# Designing a minibinder against enterobactin synthase component D

The target is enterobactin synthase component D from Roseivivax.

Target sequence: MADGLTGSPLDIAATLGGDGAGLVRGLWRVPAADGLVLVRVDLSVAAFDEAAFDTFGVARPARLARAVAGRRLDYLSGRIAARGALAQLGLQWRDIGADTTGMPLWPEALAGSISHADGTAVAALSTHHARVGVDLEPVAEGAALEALREETLDAAERERLVTAHDATLGFSAKESLYKALFPDVREVFGYDAAAVGTPGAAEVDLVLRRDLGAGYAAGRRFAVHWRSAEGRVLTWLAEGGRRGGLRARP

Starting binder: MKKKITKEELKKIYKEHPELADEEEDNIDDIFGDKPEIELDDVAIFDGFSSLEKALLNYEYDKLKKQ

Every structure and binding effect described here is a computed prediction, not a measurement.

## Phenylalanine 49 to isoleucine, leucine 52 to lysine

Where does a mutant with Ile49 and Lys52 land relative to the starting binder? It is predicted to land below it, so the start remains the incumbent, the best design so far.

Originally, binder Phe49 rests against target Arg71, and Leu52 in the binder's fourth helix meets target Leu148 and Phe171. The mutant cannot be placed reliably, so its contacts are unknown. A charged lysine plausibly suits that hydrophobic patch poorly, though either substitution could be responsible.

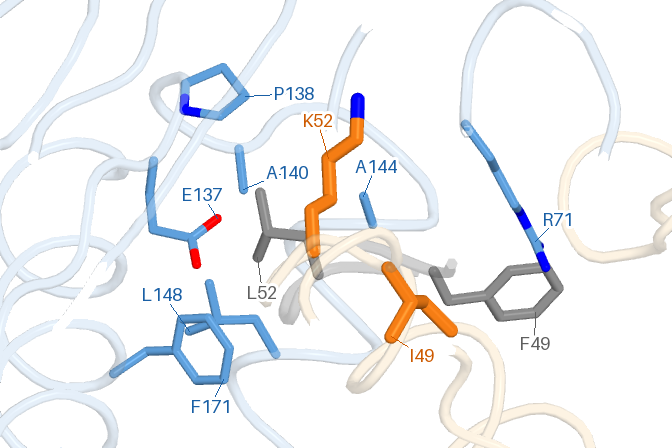
Leucine 52 to lysine and phenylalanine 49 to isoleucine, with old side chains gray, new ones orange, and target residues including Arg71, Leu148 and Phe171 blue. In every panel, a dashed line is a polar contact in that particular model; the text follows the consensus of the predictions, so the two can differ.

## Phenylalanine 46 to tyrosine, alanine 55 to valine

Does a mutant with Tyr46 and Val55 hold the target more tightly? The prediction says yes, and both substitutions carry forward.

Binder Ala55 only grazes target Ala147, Glu151 and Phe171. Valine packs against all three, plus Thr152 and Tyr191, suggesting that it fills spare room. Meanwhile, the binder's ring at 46 moves from target Arg63 to Arg66, and binder Tyr59 gains a hydrogen bond to target Glu146. Neither substitution can claim the gain alone.

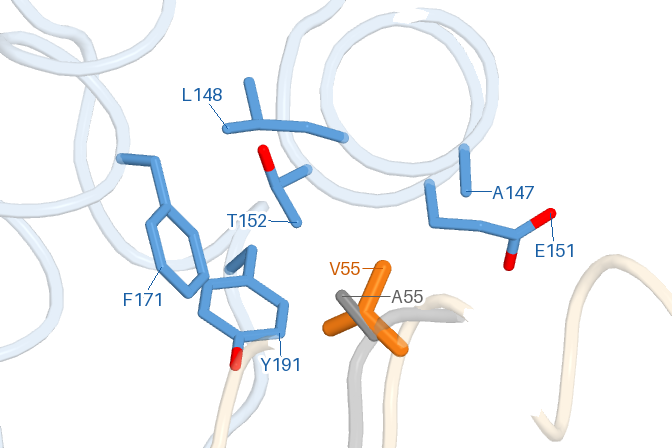
Alanine 55 to valine, among target Ala147, Glu151, Thr152, Phe171 and Tyr191.

## Glycine 48 to glutamate, tyrosine 59 to methionine

What happens to binding with Glu48 and Met59? Predicted binding decreases, and the incumbent stays.

Binder Glu48 leans on target Arg71, which glycine only brushed. Met59 keeps target Ala147 and Glu151 but loses tyrosine's contact with Glu150 and, lacking a hydroxyl, its hydrogen bond to Glu146. The binder also shifts, trading its Asp47 backbone bond to target Arg71 for contacts elsewhere, which blurs the cause.

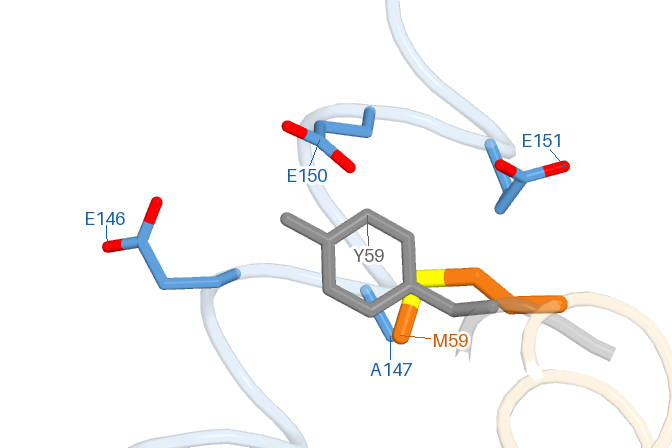
Tyrosine 59 to methionine, beside target Glu146, Ala147, Glu150 and Glu151.

## Glutamate 25 to phenylalanine, tyrosine 59 to lysine

True or false: Phe25 and Lys59 make a weaker binder? True, by prediction, so neither is kept.

Binder Lys59 exchanges the hydrogen bond to target Glu146 for a salt bridge with Glu150, a reasonable match for this acidic stretch. Binder Glu25 lightly touched target Arg66, whereas Phe25 finds no steady partner. Removing an acid near that arginine may cost something, but the two effects cannot be separated.

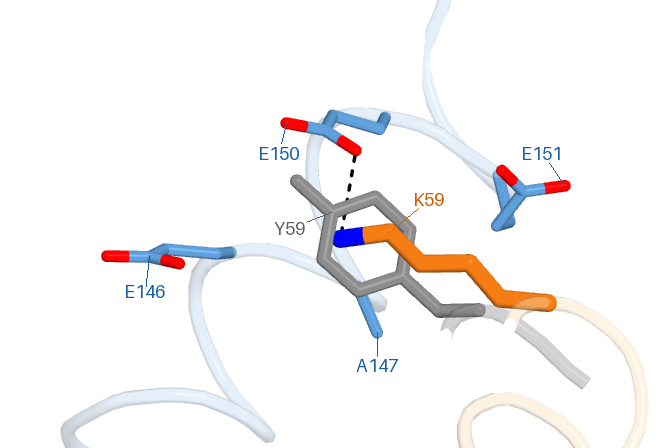
Tyrosine 59 to lysine, beside target Glu146, Ala147, Glu150 and Glu151.

## Isoleucine 45 to lysine

Where does the Lys45 mutant land relative to the incumbent? Above it in predicted binding, so it takes over.

Ile45, in the binder's third helix, skims target Arg63, and lysine skims both Arg63 and Leu64. The gain belongs to this lone substitution, but such faint contacts do not explain it.

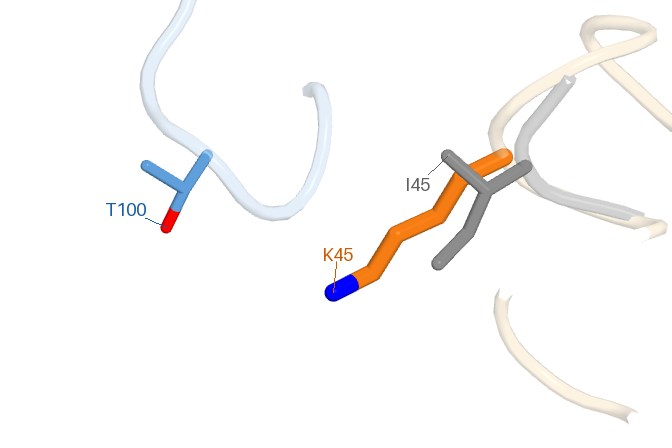
Isoleucine 45 to lysine, shown with target Thr100.

## Lysine 45 to leucine, valine 55 to methionine

Do Leu45 and Met55 tighten the binder's grip? Seemingly not; the modelled grip loosens, and both are dropped.

Binder Leu45 only brushes target Arg63. Met55 reaches more of the target than valine, including Leu148, but its neighbours lose out: binder Leu52 leaves Leu148, and binder Leu56 leaves target Ala143 and Ala147. The longer side chain may crowd this helix face, although giving up the helpful Lys45 could also matter.

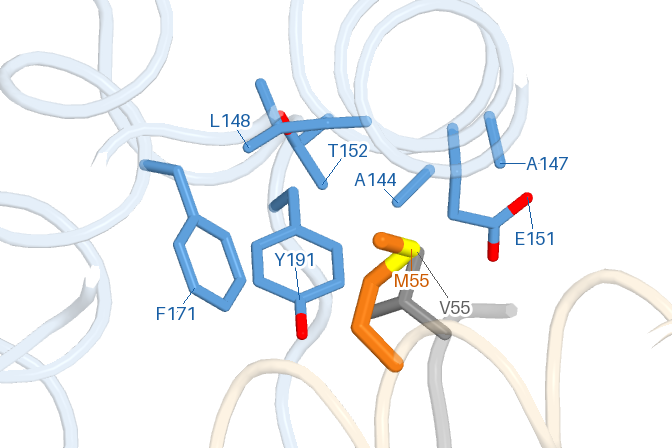
Valine 55 to methionine, among target Ala147, Leu148, Thr152, Phe171 and Tyr191.

## Leucine 20 to lysine, tyrosine 46 to tryptophan

Suppose Lys20 and Trp46 go in: what happens to binding? It is expected to fall, so the incumbent stands.

Binder Tyr46 lay against target Arg66, while the bulkier tryptophan merely grazes Arg71 and perhaps fits less well. Binder loop position 20 loses its faint touch on Arg71. Also gone are binder Asp22's contact with target Val68 and binder Asp47's backbone hydrogen bond to Arg71.

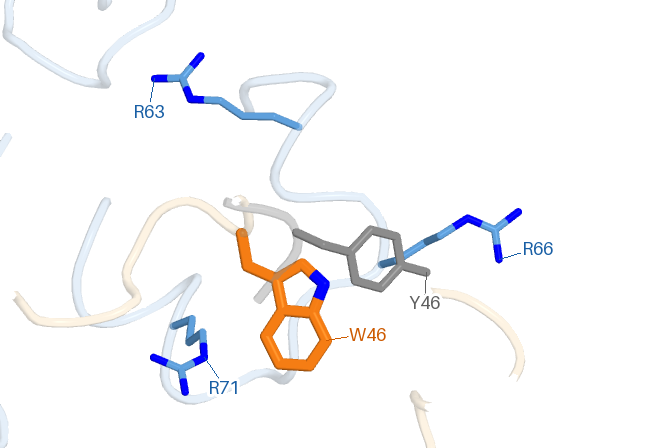
Tyrosine 46 to tryptophan, near target Arg63, Arg66 and Arg71.

## Asparagine 27 to leucine, aspartate 47 to serine

True or false: Leu27 and Ser47 weaken binding? False; predicted binding strengthens, and this mutant becomes the incumbent.

In the binder's second helix, Leu27 settles against target Arg66, which asparagine hardly reached. Arginine's hydrocarbon stem can offer a surface to such nonpolar groups. Binder Ser47 preserves the backbone hydrogen bond to target Arg71, so that bond needs no aspartate. The new packing may help, but neither substitution is tested alone.

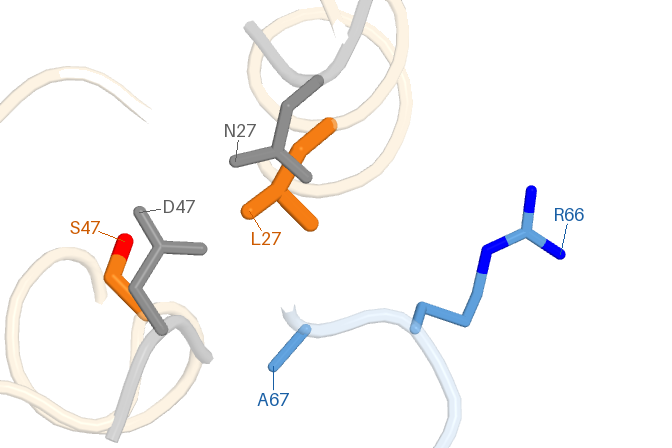
Aspartate 47 to serine and asparagine 27 to leucine, near target Arg66 and Ala67.

## Lysine 45 to phenylalanine, phenylalanine 49 to leucine, tyrosine 59 to lysine

Where does a mutant with Phe45, Leu49 and Lys59 land? It is computed to bind better than the incumbent, and all three carry forward.

Binder Lys45 made almost no contact, whereas Phe45 packs against target Arg63, Leu64 and Arg71 and hydrogen bonds to Arg71 through its backbone. Binder position 49 swaps ring packing on Arg71 for another backbone bond to it. Lys59 gives up target Glu146 and forms a salt bridge with Glu150.

Nearby, binder Asp42 pairs with target Arg63, and binder Tyr46 gains packing on Arg63 and Arg66. In exchange, binder Ser47 and Glu53 lose their bonds to Arg71, and Ser51 its bond to target Glu175. The gain may reflect this whole rearrangement.

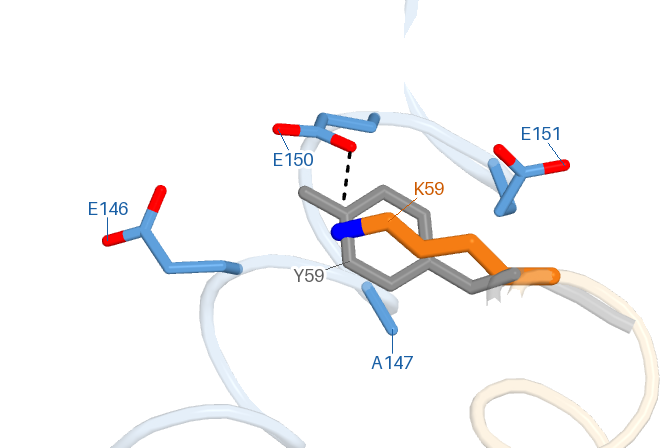
Tyrosine 59 to lysine, with target Glu146, Ala147, Glu150 and Glu151.

## Aspartate 30 to glutamine, serine 47 to phenylalanine, valine 55 to aspartate

Does a mutant with Gln30, Phe47 and Asp55 hold on more tightly? No, its predicted grip is far looser, and it is discarded.

Binder Asp55 hydrogen bonds to target Tyr191 but abandons valine's packing on Ala147, Glu151, Thr152 and Phe171, and the binder shifts. A carboxylate in a partly hydrophobic site beside Glu151 is the likeliest problem. Binder Phe47 gains packing on target Val68, while position 30 still just skims target Arg66.

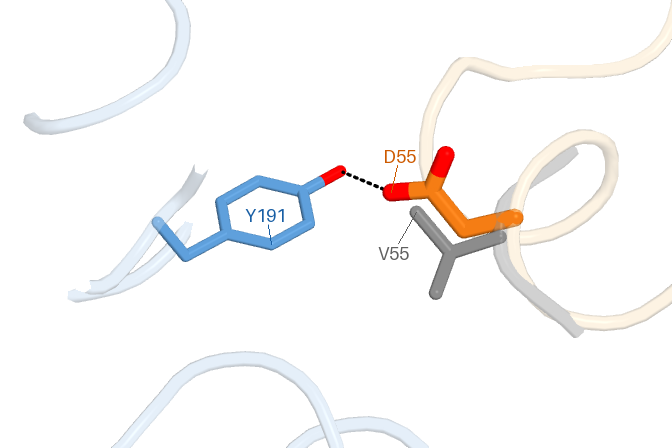
Valine 55 to aspartate near target Tyr191, with the old binder laid onto the new pose.

## Phenylalanine 45 to leucine, lysine 59 to tyrosine

How does binding respond to Leu45 and Tyr59? It decreases in the prediction, leaving the incumbent in place.

Binder Tyr59 recovers its hydrogen bond to target Glu146 at the price of the Glu150 salt bridge. Leu45 retains target Arg63 but loses Leu64 and Arg71. Binder Asp42's salt bridge and Leu49's backbone bond also disappear, suggesting that the Phe45 ring helps organize its surroundings.

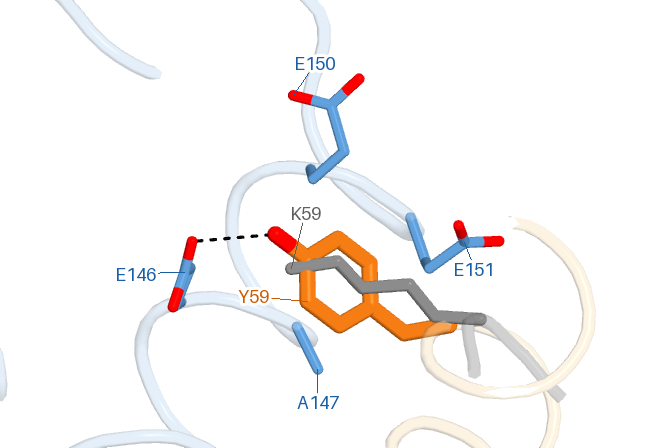
Lysine 59 to tyrosine, beside target Glu146, Ala147, Glu150 and Glu151.

## Glutamate 19 to tyrosine, aspartate 22 to tyrosine

True or false: tyrosines at 19 and 22 weaken the binder? True, as modelled, and neither is retained.

Both sit in a binder loop at the interface's edge. Tyr19 grazes target Ala143, as glutamate did, and also Ala144. Tyr22 loses aspartate's light contact with target Val68. The rings add no firm packing, though these small changes do not clearly explain the decline.

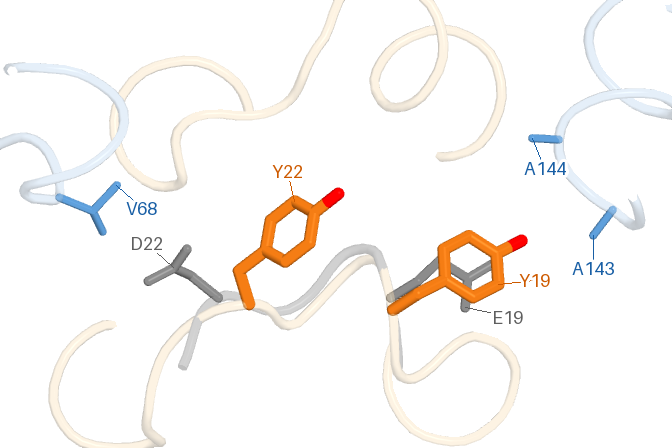
Aspartate 22 to tyrosine and glutamate 19 to tyrosine, with target Val68, Ala143 and Ala144.

## Tyrosine 46 to methionine, leucine 49 to tryptophan, lysine 59 to arginine

Where do Met46, Trp49 and Arg59 put the design? Far below the incumbent in predicted binding, so none survives.

Binder Arg59 reproduces lysine's contacts. Met46 keeps most of tyrosine's but loses target Arg63. Trp49 has no stable partner, and the backbone bonds from binder positions 45 and 49 to target Arg71 both vanish. Disruption around the target's arginines therefore seems the likelier cause.

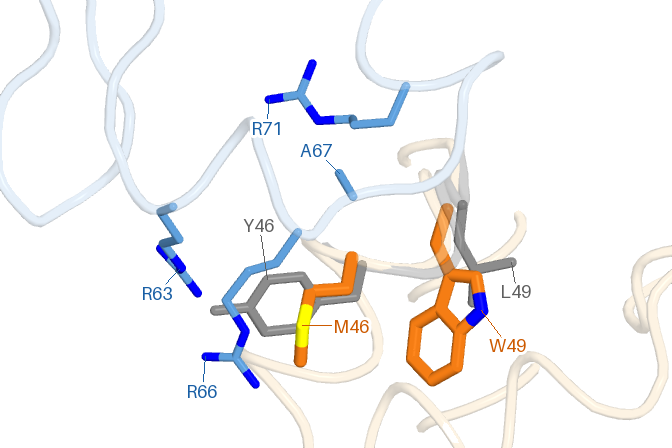
Tyrosine 46 to methionine and leucine 49 to tryptophan, near target Arg63, Arg66, Ala67 and Arg71.

## Serine 51 to glycine, leucine 52 to arginine

Do Gly51 and Arg52 give a firmer hold? Seemingly not; the computed hold weakens, and the incumbent remains.

Binder Arg52 keeps target Ala140 but leaves Leu148 and Phe171 for Pro138 and Ala144, as though its charge avoids the hydrophobic patch. Gly51 loses most of serine's contact with Phe171 and may destabilize the binder's helix. Both backbone bonds to target Arg71 are lost too.

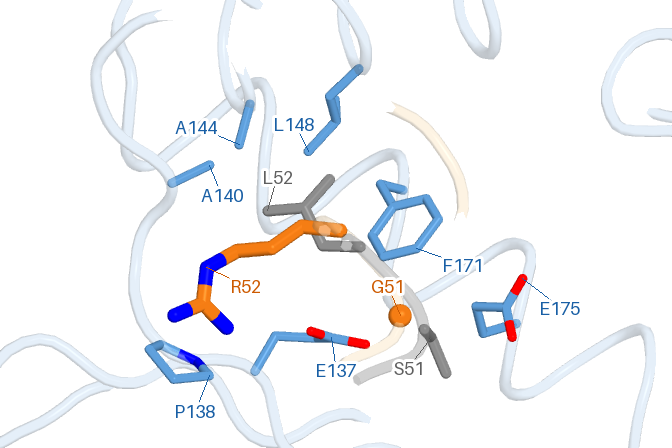
Leucine 52 to arginine and serine 51 to glycine, among target Pro138, Ala140, Ala144, Leu148 and Phe171.

## Glycine 48 to arginine, leucine 52 to glutamate

What happens to binding with Arg48 and Glu52? It is predicted to drop sharply, and both are rejected.

In the incumbent, Gly48 brushes target Val68 and Arg71, while Leu52 nestles against target Ala140, Leu148 and Phe171. No dependable bound arrangement emerges for the mutant, so contacts cannot explain it. An acid facing hydrophobic residues and a positive charge near Arg71 are both plausible liabilities.

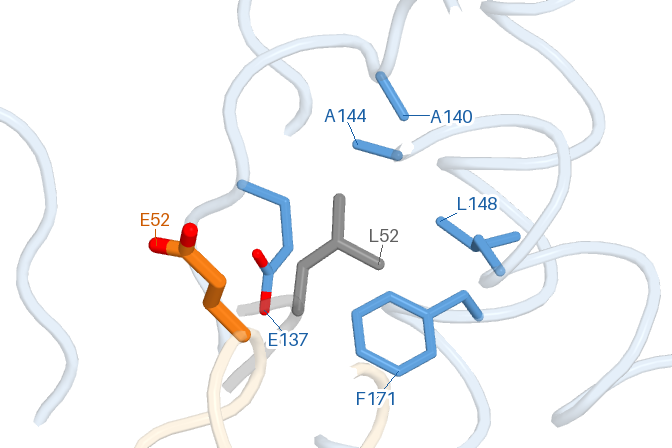
Leucine 52 to glutamate, with target Glu137, Ala140, Leu148 and Phe171.

## The final design and what the target wants

The best design overall comes from the ninth mutant and is predicted to bind far better than the start. It carries Leu27, Phe45, Tyr46, Ser47, Leu49, Val55 and Lys59.

Final binder: MKKKITKEELKKIYKEHPELADEEEDLIDDIFGDKPEIELDDVAFYSGLSSLEKVLLNKEYDKLKKQ

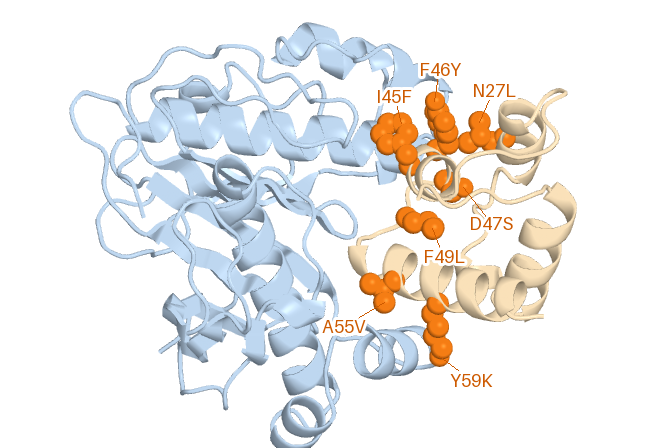
The final complex, with the target pale blue, the binder pale orange and side chains that differ from the start as orange spheres.

Most substitutions arrive in groups, so individual preferences are inferences. Along the binder's fourth helix, the predictions favor moderately sized hydrophobic side chains: Leu52 against target Leu148 and Phe171, Val55 against Ala147, Thr152 and Phe171, and Leu56 against Ala143 and Ala147. Binder position 59 suits a polar partner for the target's glutamates, with lysine versus tyrosine unresolved.

Around target Arg63, Arg66 and Arg71, they favor binder Phe45 and Tyr46, an acid at 42, and a leucine at 49 whose backbone can reach Arg71. They disfavor designs with charge at 52, aspartate or methionine at 55, tryptophan at 46 or 49, or aromatic rings replacing the peripheral acids at 19, 22 and 25.